# Substitutions in a two-helix minibinder against a DUF1643 protein

The starting design was a minibinder of 69 residues, modelled with its first helix lying along a DUF1643 domain-containing protein from Lactiplantibacillus and its second helix in a supporting position. All structures and outcomes here came from computed models of the complex, and none was measured.

Target sequence: MTVKSKQLAVGNTKSFTIQTESRFSKDGKHRLLLSYAWNDKLPSVLVITNFPGISNGLVSDLTTSLVINNVAVQGFGSVKLANLFSLVGGLGAKDAYTAGFVAATDQVILLEASKVNTVVIATGSFGSNNKRGKQRQNELLNQLKKADLISKVRWLVDDHGKPVHPLSTRKQWTLNDEKHAELPIKE

Starting design: SAAEVDAIEFRISFAEGEIDTIRGGLRSMRDESGDNPSPATRDTMRRLRAVLRRLQRLLRALRRELARH

Predicted complex (target, then binder):
Amino acid sequence: MTVKSKQLAVGNTKSFTIQTESRFSKDGKHRLLLSYAWNDKLPSVLVITNFPGISNGLVSDLTTSLVINNVAVQGFGSVKLANLFSLVGGLGAKDAYTAGFVAATDQVILLEASKVNTVVIATGSFGSNNKRGKQRQNELLNQLKKADLISKVRWLVDDHGKPVHPLSTRKQWTLNDEKHAELPIKE
Amino acid sequence: SAAEVDAIEFRISFAEGEIDTIRGGLRSMRDESGDNPSPATRDTMRRLRAVLRRLQRLLRALRRELARH
Repeated sequence: MTVKSKQLAVGNTKSFTIQTESRFSKDGKHRLLLSYAWNDKLPSVLVITNFPGISNGLVSDLTTSLVINNVAVQGFGSVKLANLFSLVGGLGAKDAYTAGFVAATDQVILLEASKVNTVVIATGSFGSNNKRGKQRQNELLNQLKKADLISKVRWLVDDHGKPVHPLSTRKQWTLNDEKHAELPIKE
Repeated sequence: SAAEVDAIEFRISFAEGEIDTIRGGLRSMRDESGDNPSPATRDTMRRLRAVLRRLQRLLRALRRELARH
């Protein structure tokens, strides 16, 4: 028994709508939040990486695409992206003396963390090992702890339990629980 | 000044970390794809190599700037 190919070609059509939003500081120098939503009946997630890419909700970058794909597979219906440093053009920026973030950076992260089901730390070796990245990550984690949001925190890790950035893993995401304010030192 | 040097060294450390991350991503894709990456994977690798080249140029520029201090 052979199924006719044109019947299969006229099969189920799936249509999706995605709402996007990007929020910048008034001077445009900081991307404070990038949001993608496709199903408001599913859980929501905030993902924290290191620096903004080129994504603005219409234009995308590889990190953003990997994040969206992975959280969608994990069963989330929306994702918000934020960064340890919010300065746009980070690696190429000439403002070497700035902190790379503003007061609104953490204010937005804390507000959005209170609204989502899960907060993912996806900062990899920058957040774990770089002097300034680690300092920023610890500051953020302390604020999340003080706001009683630390129970929402999960870590993007590799097969060995080490924190990784979305670009550093192509396998399905593994998220570790963060039940305490401190990271394992043995690693 | 000491503050200027510290800022340049921060950006150097960041660039070095991102380069390492991208090299890890490229290695992972090569391992996963073997001899015949899909067109989508090939495009992703091409984009990552372009980002890598930009980071390497930035790192060289930062190191030159640091050497003048």

On helix 1, the binder's Phe10 and Phe14 rested on a hydrophobic patch around target Phe51 and Phe126. Binder Asp6 formed a salt bridge with target Arg132, and binder Arg11 hydrogen-bonded to the backbone of target Leu91. Farther along, binder Thr21 met target His165 and Leu167, while binder Met29 lay against target Arg170. From helix 2, Leu48 touched target Leu62, and binder Leu55 and Leu58 leaned on target Leu91.

Each round altered the best design so far, which we will call the reference. Substitutions always refer to the binder.

## Round 1: p.Ser13Leu

We begin with p.Ser13Leu, which gave a far better predicted binder. The serine had only grazed target Asn130, whereas leucine settled against target Phe51, Phe85, Phe126 and Arg132. Filling this aromatic patch with a nonpolar side chain probably explained the gain, which came even though binder Asp6 traded its salt bridge for a contact with target Thr98. This design became the reference.

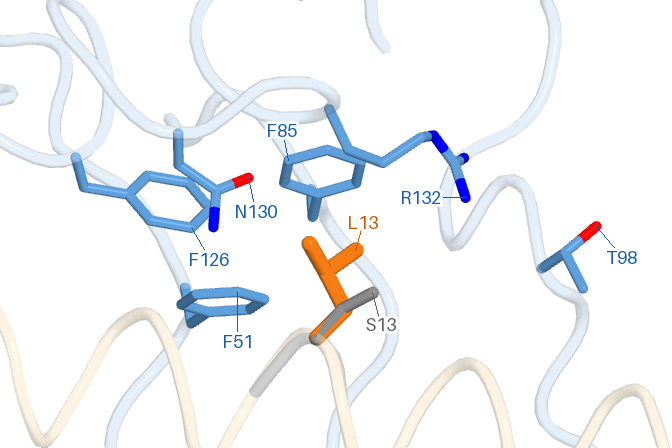
The p.Ser13Leu site, with the old binder laid onto the new pose, showing the old side chain in gray, the new one in orange and target residues including Phe51, Phe85, Phe126 and Arg132 in blue. Each close-up shows one of several predicted models, with close polar atoms joined by dashes; only those that persist from model to model count as bonds in the text.

## Round 2: p.Leu55Glu

Over on helix 2, p.Leu55Glu underperformed badly in silico and was dropped. Leucine had been in light contact with target Leu91, and glutamate found no lasting partner. Notice that the losses spread to helix 1: binder Arg11 lost its hydrogen bonds to the backbone of target Leu91 and Ala93, and binder Phe14 came off that same leucine. A charge here may have unsettled the hydrophobic surroundings of this target loop.

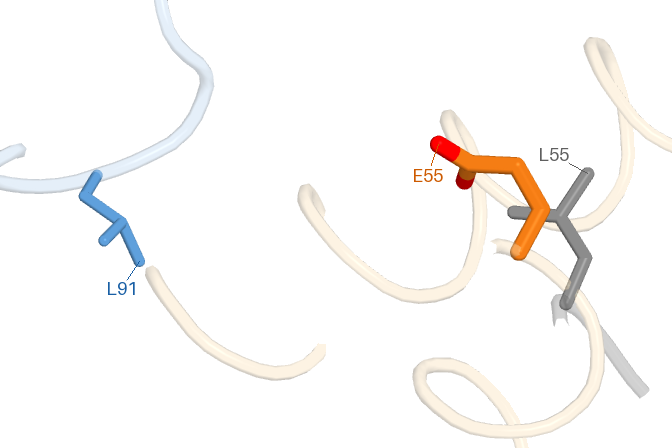
The p.Leu55Glu substitution beside target Leu91.

## Round 3: p.Phe14Tyr

With p.Phe14Tyr, predicted binding was essentially unchanged, so phenylalanine stayed. Both rings lay against target Phe51, Gly90 and Leu91. The site apparently had room for a hydroxyl but no particular use for one.

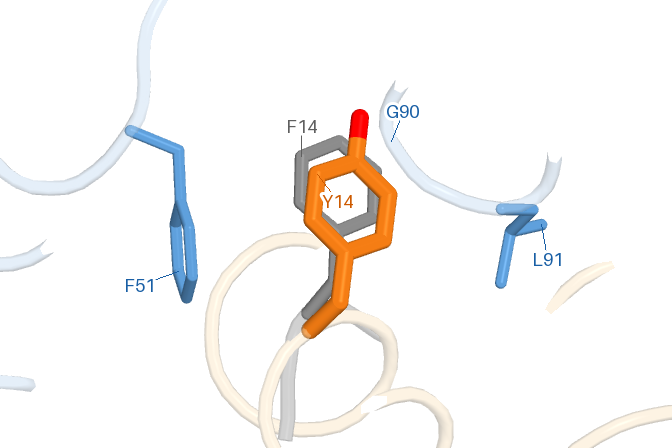
The p.Phe14Tyr substitution with target Phe51, Gly90 and Leu91.

## Round 4: p.Thr21Met

The substitution p.Thr21Met roughly matched the reference in silico and was not kept. Methionine retained threonine's contacts with target His165 and Leu167, but a backbone hydrogen bond with target Ser168 disappeared. Elsewhere, binder Glu9 gained a backbone hydrogen bond with target Arg132, and binder Asp20 met target Phe126. These changes may have cancelled out.

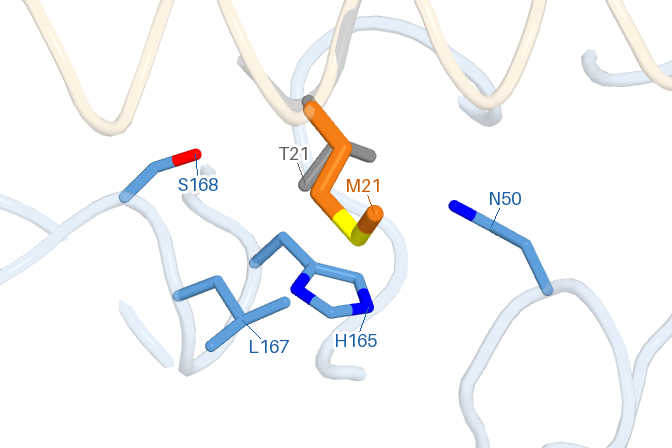
Target Asn50, His165, Leu167 and Ser168 around p.Thr21Met.

## Round 5: p.Glu32Phe

At the far end of helix 1, p.Glu32Phe was expected to hurt binding and was set aside. Glutamate had rested against target Arg170 and Lys171, while phenylalanine made no consistent contact. An acid is a natural partner for two basic residues, and the aromatic ring seemingly offered no replacement for that attraction.

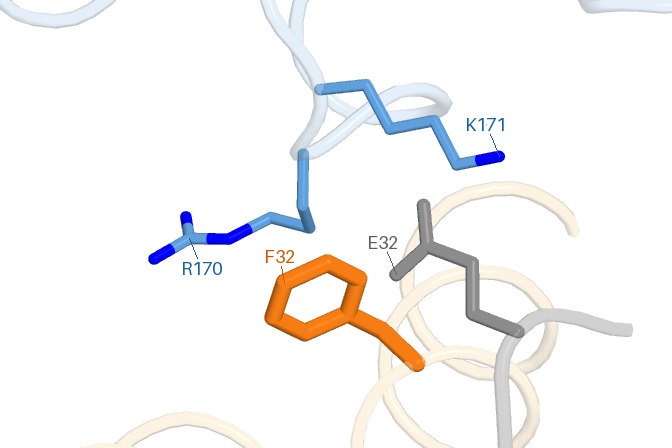
The p.Glu32Phe substitution near target Arg170 and Lys171.

## Round 6: p.Asp6Thr + p.Phe10Met + p.Gly17Val

Together, p.Asp6Thr + p.Phe10Met + p.Gly17Val made a far poorer predicted binder, and none was retained. In the reference, binder Asp6 touched target Thr98, and binder Phe10 sat among target Phe51, Leu87, Ala93 and Gly100. Binder Gly17 skimmed target Phe51 and Phe126. The variant could not be placed reliably, so its contacts were unknown. Losing a ring or crowding the glycine's space might have been responsible, but this round could not separate the three substitutions.

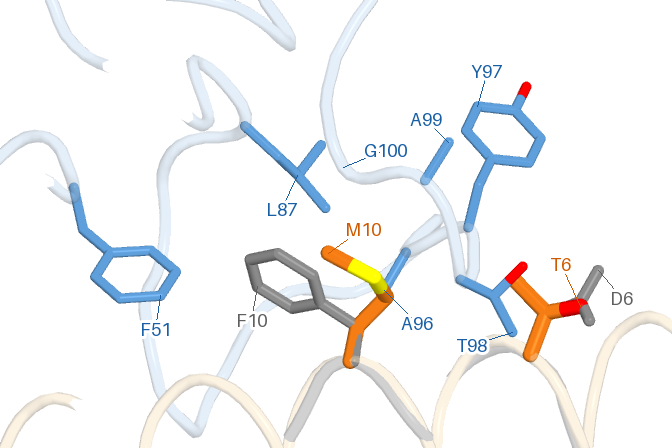
The p.Asp6Thr + p.Phe10Met sites, with the variant laid onto the earlier pose near target Phe51, Leu87, Thr98 and Gly100.

## Round 7: p.Glu16Leu

Next came p.Glu16Leu, which was expected to hurt greatly and was discarded. Glutamate had hydrogen-bonded to target Asn130, which a leucine side chain cannot do, and the variant had no dependable placement. Compare this with position 13, just one helical turn away. Leucine suited the aromatic patch there, whereas this spot appeared to call for a polar group.

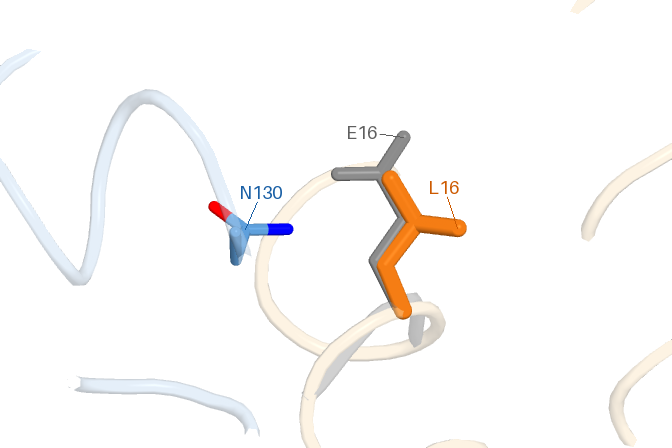
The p.Glu16Leu variant laid onto the earlier pose, beside target Asn130.

## Round 8: p.Arg11Pro

The p.Arg11Pro variant underperformed in silico by a wide margin, leaving the reference in place. Arginine had lain against target Leu91 and hydrogen-bonded to the target backbone at Leu91 and Ala93. Proline only brushed that leucine, the binder shifted, and its Asp6 left target Thr98. Proline donates no hydrogen bonds and tends to distort helices, so both effects could have contributed.

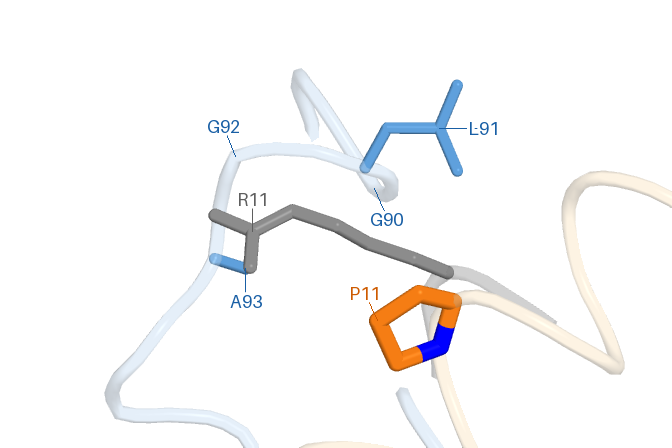
The p.Arg11Pro substitution with target Gly90, Leu91, Gly92 and Ala93.

## Round 9: p.Asp6Glu

Lengthening an acid with p.Asp6Glu made little computed difference and was not adopted. Aspartate's contact with target Thr98 gave way to glancing contacts with target Ala96, Tyr97 and Thr98, while binder Glu9 gained a backbone hydrogen bond with target Arg132. The exact reach of this side chain seemed unimportant.

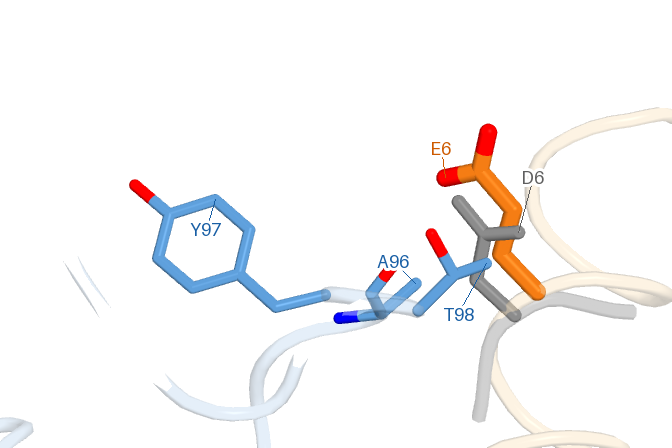
Target Ala96, Tyr97 and Thr98 beside p.Asp6Glu.

## Round 10: p.Asp20Asn + p.Met29Leu + p.Glu32Asp

The combination p.Asp20Asn + p.Met29Leu + p.Glu32Asp produced a much poorer predicted binder and went no further. Binder Asp20 had lightly touched target Ser125 and Phe126. Binder Met29 and Glu32 had both met target Arg170, with the glutamate also reaching target Lys171. No trustworthy pose emerged for the variant. Each substitution looked conservative, yet together they removed a charge and shortened the reach of two side chains. Which of them mattered remained unresolved.

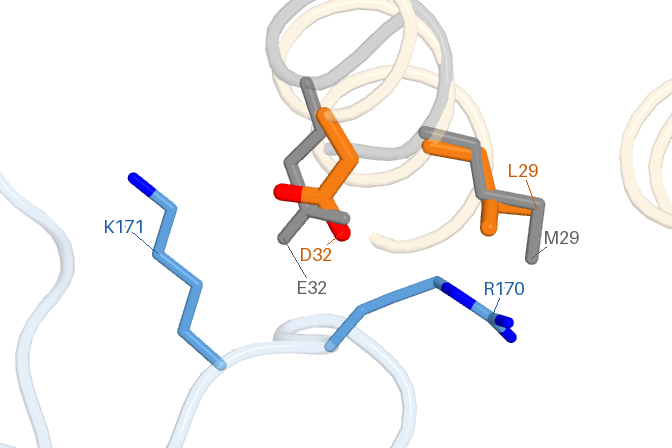
The p.Met29Leu + p.Glu32Asp sites, with the variant laid onto the earlier pose beside target Arg170 and Lys171.

## Round 11: p.Phe10Tyr

The p.Phe10Tyr variant outperformed the reference in silico and replaced it. Tyrosine kept the ring's contacts with target Phe51, Leu87 and Gly100 but gave up target Ala93. Far along the helix, binder Glu32 gained a hydrogen bond to the backbone of target Lys171. The new hydroxyl had no evident partner, so the local contacts did not explain the improvement.

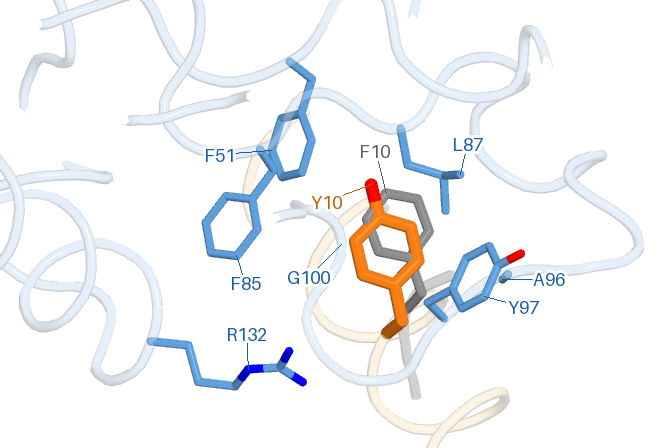
The p.Phe10Tyr substitution among target residues including Phe51, Phe85, Leu87 and Gly100.

## Round 12: p.Glu18Pro

Midway along helix 1, p.Glu18Pro was expected to hurt severely and was rejected. Glutamate had made only a faint contact with target Phe51, yet the variant could not be positioned with confidence. With so little contact to lose, the likelier cause was proline disrupting the helix that carried most of the interface.

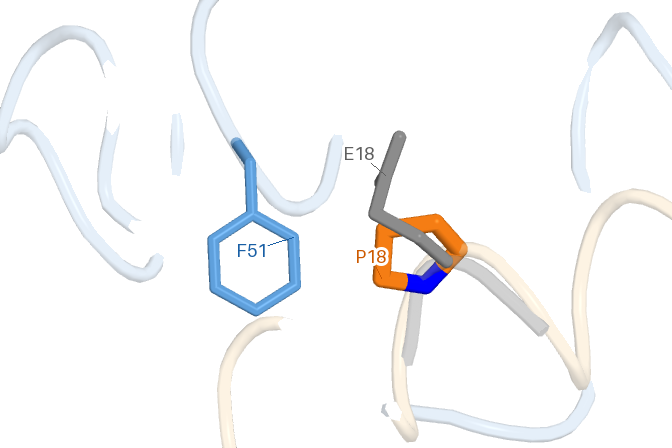
The p.Glu18Pro substitution next to target Phe51.

## Round 13: p.Asp6Ala + p.Thr21Val + p.Leu58Ala

Combining p.Asp6Ala + p.Thr21Val + p.Leu58Ala gave a better predicted binder, and all three entered the reference. Alanine at position 6 gave up the contact with target Thr98. Valine, shaped like threonine but nonpolar, stayed against target His165 and Leu167. Alanine at position 58 drew back from target Leu91 as binder Leu55 closed in on it, and binder Glu32 lost its hydrogen bond to target Lys171. Better nonpolar packing was a possible reason, but no single substitution could be credited.

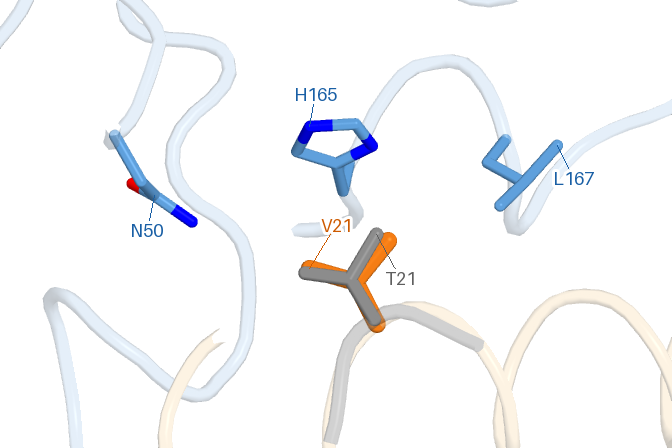
The p.Thr21Val substitution with target Asn50, His165 and Leu167.

## Round 14: p.Tyr10Met

Back at position 10, p.Tyr10Met underperformed in silico, so tyrosine remained. Methionine still reached target Phe51 and Gly100 but lost target Leu87, and a new contact between binder Leu13 and target Phe51 did not make up the difference. A broad, rigid ring probably spanned this site better than a flexible chain.

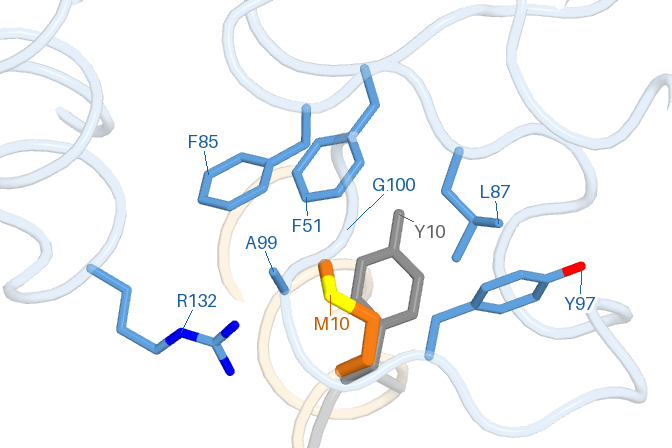
The p.Tyr10Met substitution among target residues including Phe51, Leu87 and Gly100.

## Round 15: p.Leu13Met

The p.Leu13Met variant was a comparable predicted binder, and leucine was retained. Methionine kept the contacts with target Phe85, Phe126 and Arg132 and added target Phe51, while binder Asp20 lost a hydrogen bond to the backbone of target Phe126. Taken with round 1, this suggested that nonpolar bulk mattered here more than exact shape.

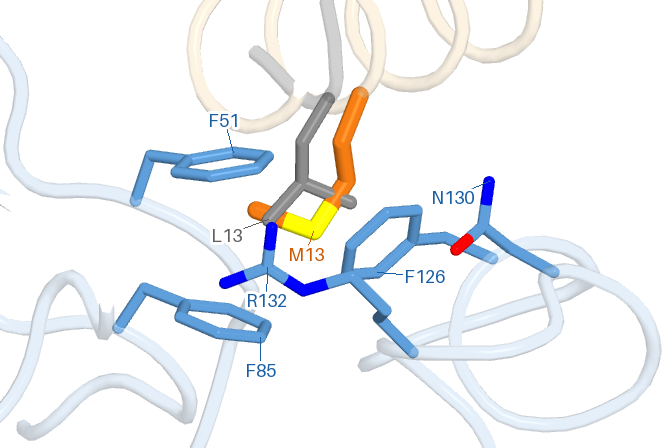
Target Phe51, Phe85, Phe126, Asn130 and Arg132 around p.Leu13Met.

## Round 16: p.Val21Gln

The substitution p.Val21Gln was expected to be about neutral and was not carried forward. Glutamine stayed against target His165 but exchanged valine's contact with target Leu167 for a hydrogen bond to target Asn50. Binder Tyr10 also gained a hydrogen bond to the backbone of target Leu87. With both polar and nonpolar neighbours, position 21 seemed able to use either chemistry.

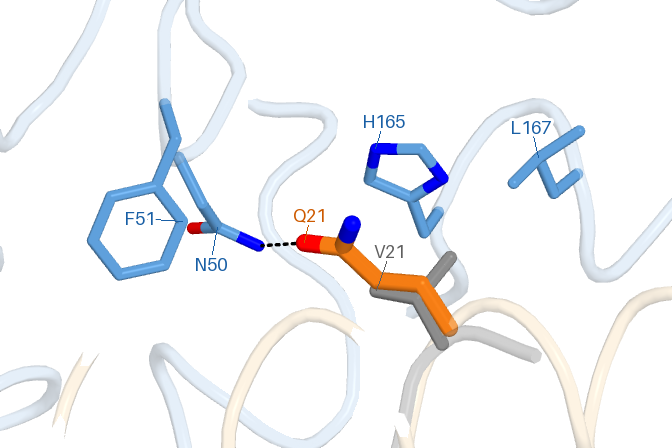
The p.Val21Gln substitution with target Asn50, Phe51, His165 and Leu167.

## Round 17: p.Ala6Pro + p.Phe14Met + p.Glu18Arg

The set p.Ala6Pro + p.Phe14Met + p.Glu18Arg yielded a poorer predicted binder and was dropped. Proline met target Tyr97, where alanine had lacked a partner. Methionine kept target Phe51 and Leu91 but lost target Gly90. Arginine hydrogen-bonded to the backbone of target Pro52, replacing glutamate's slight touch on target Phe51.

Meanwhile, binder Arg11 moved a hydrogen bond along the target backbone from Leu91 to Gly90, and binder Asp20 lost its bond to target Phe126. The new contacts apparently did not offset the disturbance, though the cost could not be assigned to one substitution.

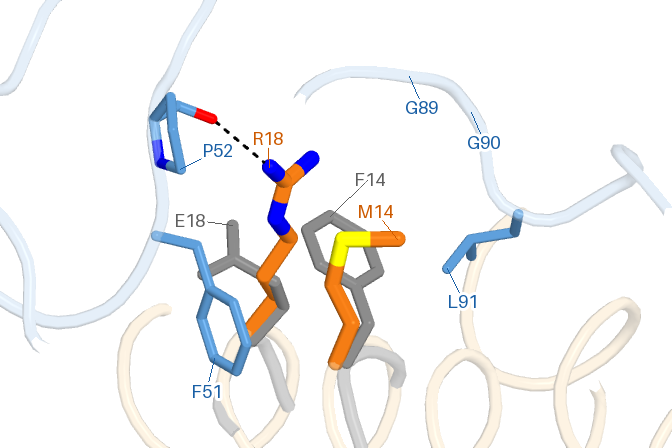
The p.Phe14Met + p.Glu18Arg sites with target Phe51, Pro52, Gly89, Gly90 and Leu91.

## Round 18: p.Glu9Asp

Shortening an acid with p.Glu9Asp left predicted binding about level, and the reference stood. Glutamate had grazed target Arg132, and the aspartate made a backbone hydrogen bond with it. Such a bond had also appeared in rounds 4 and 9 without a clear benefit, so it probably counted for little.

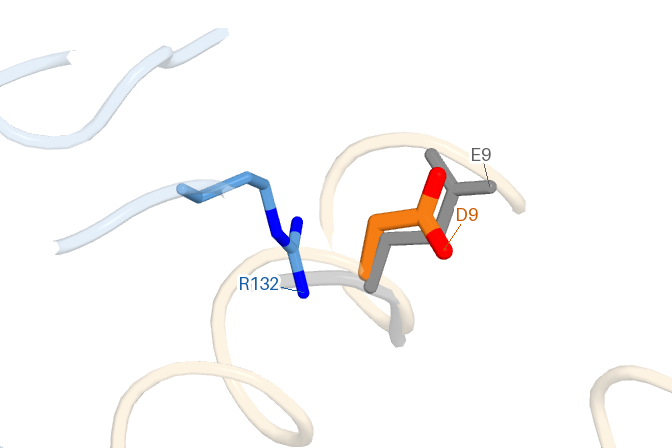
The p.Glu9Asp substitution beside target Arg132.

## The resulting design

The best design overall came from round 13 and carried p.Asp6Ala + p.Phe10Tyr + p.Ser13Leu + p.Thr21Val + p.Leu58Ala. It far outperformed the starting design in silico, and its interface was modelled with confidence.

Final sequence: SAAEVAAIEYRILFAEGEIDVIRGGLRSMRDESGDNPSPATRDTMRRLRAVLRRLQRALRALRRELARH

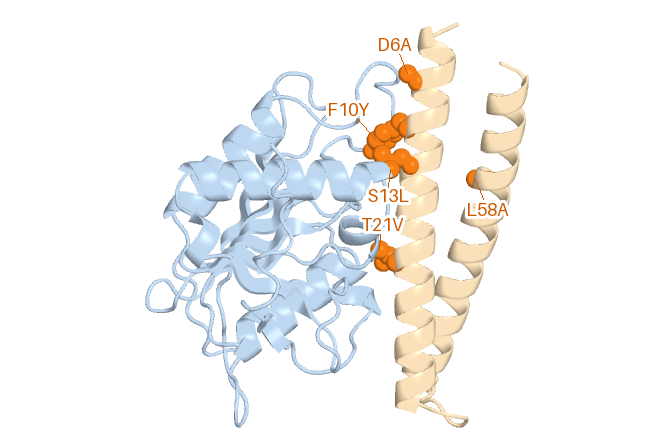
The whole final complex, with the target in pale blue, the binder in pale orange and the side chains that differ from the start as orange spheres.

So what did this target want from a binder? Above all, the predictions favored a hydrophobic helix face against target Phe51, Phe85, Leu91 and Phe126. On the binder, that meant leucine or methionine at position 13 and a ring at position 10, preferably tyrosine. Phenylalanine and tyrosine served about equally at position 14.

Around that core, the models favored keeping binder Arg11 and Leu55 at the target's Leu91 loop, binder Glu16 opposite target Asn130, and binder Glu32 in a salt bridge with target Arg170. Binder Asp20, Ser28 and Met29 also made contacts in the final model, though none was tested alone. Positions 6, 9 and 21 looked more forgiving.

The predictions argued against proline within the binding helix, an acid at position 55, and hydrophobic replacements for the glutamates at positions 16 and 32. They favored nonpolar bulk where the target offered an aromatic patch, and polar side chains where it offered a charge or a hydrogen bond along the edge.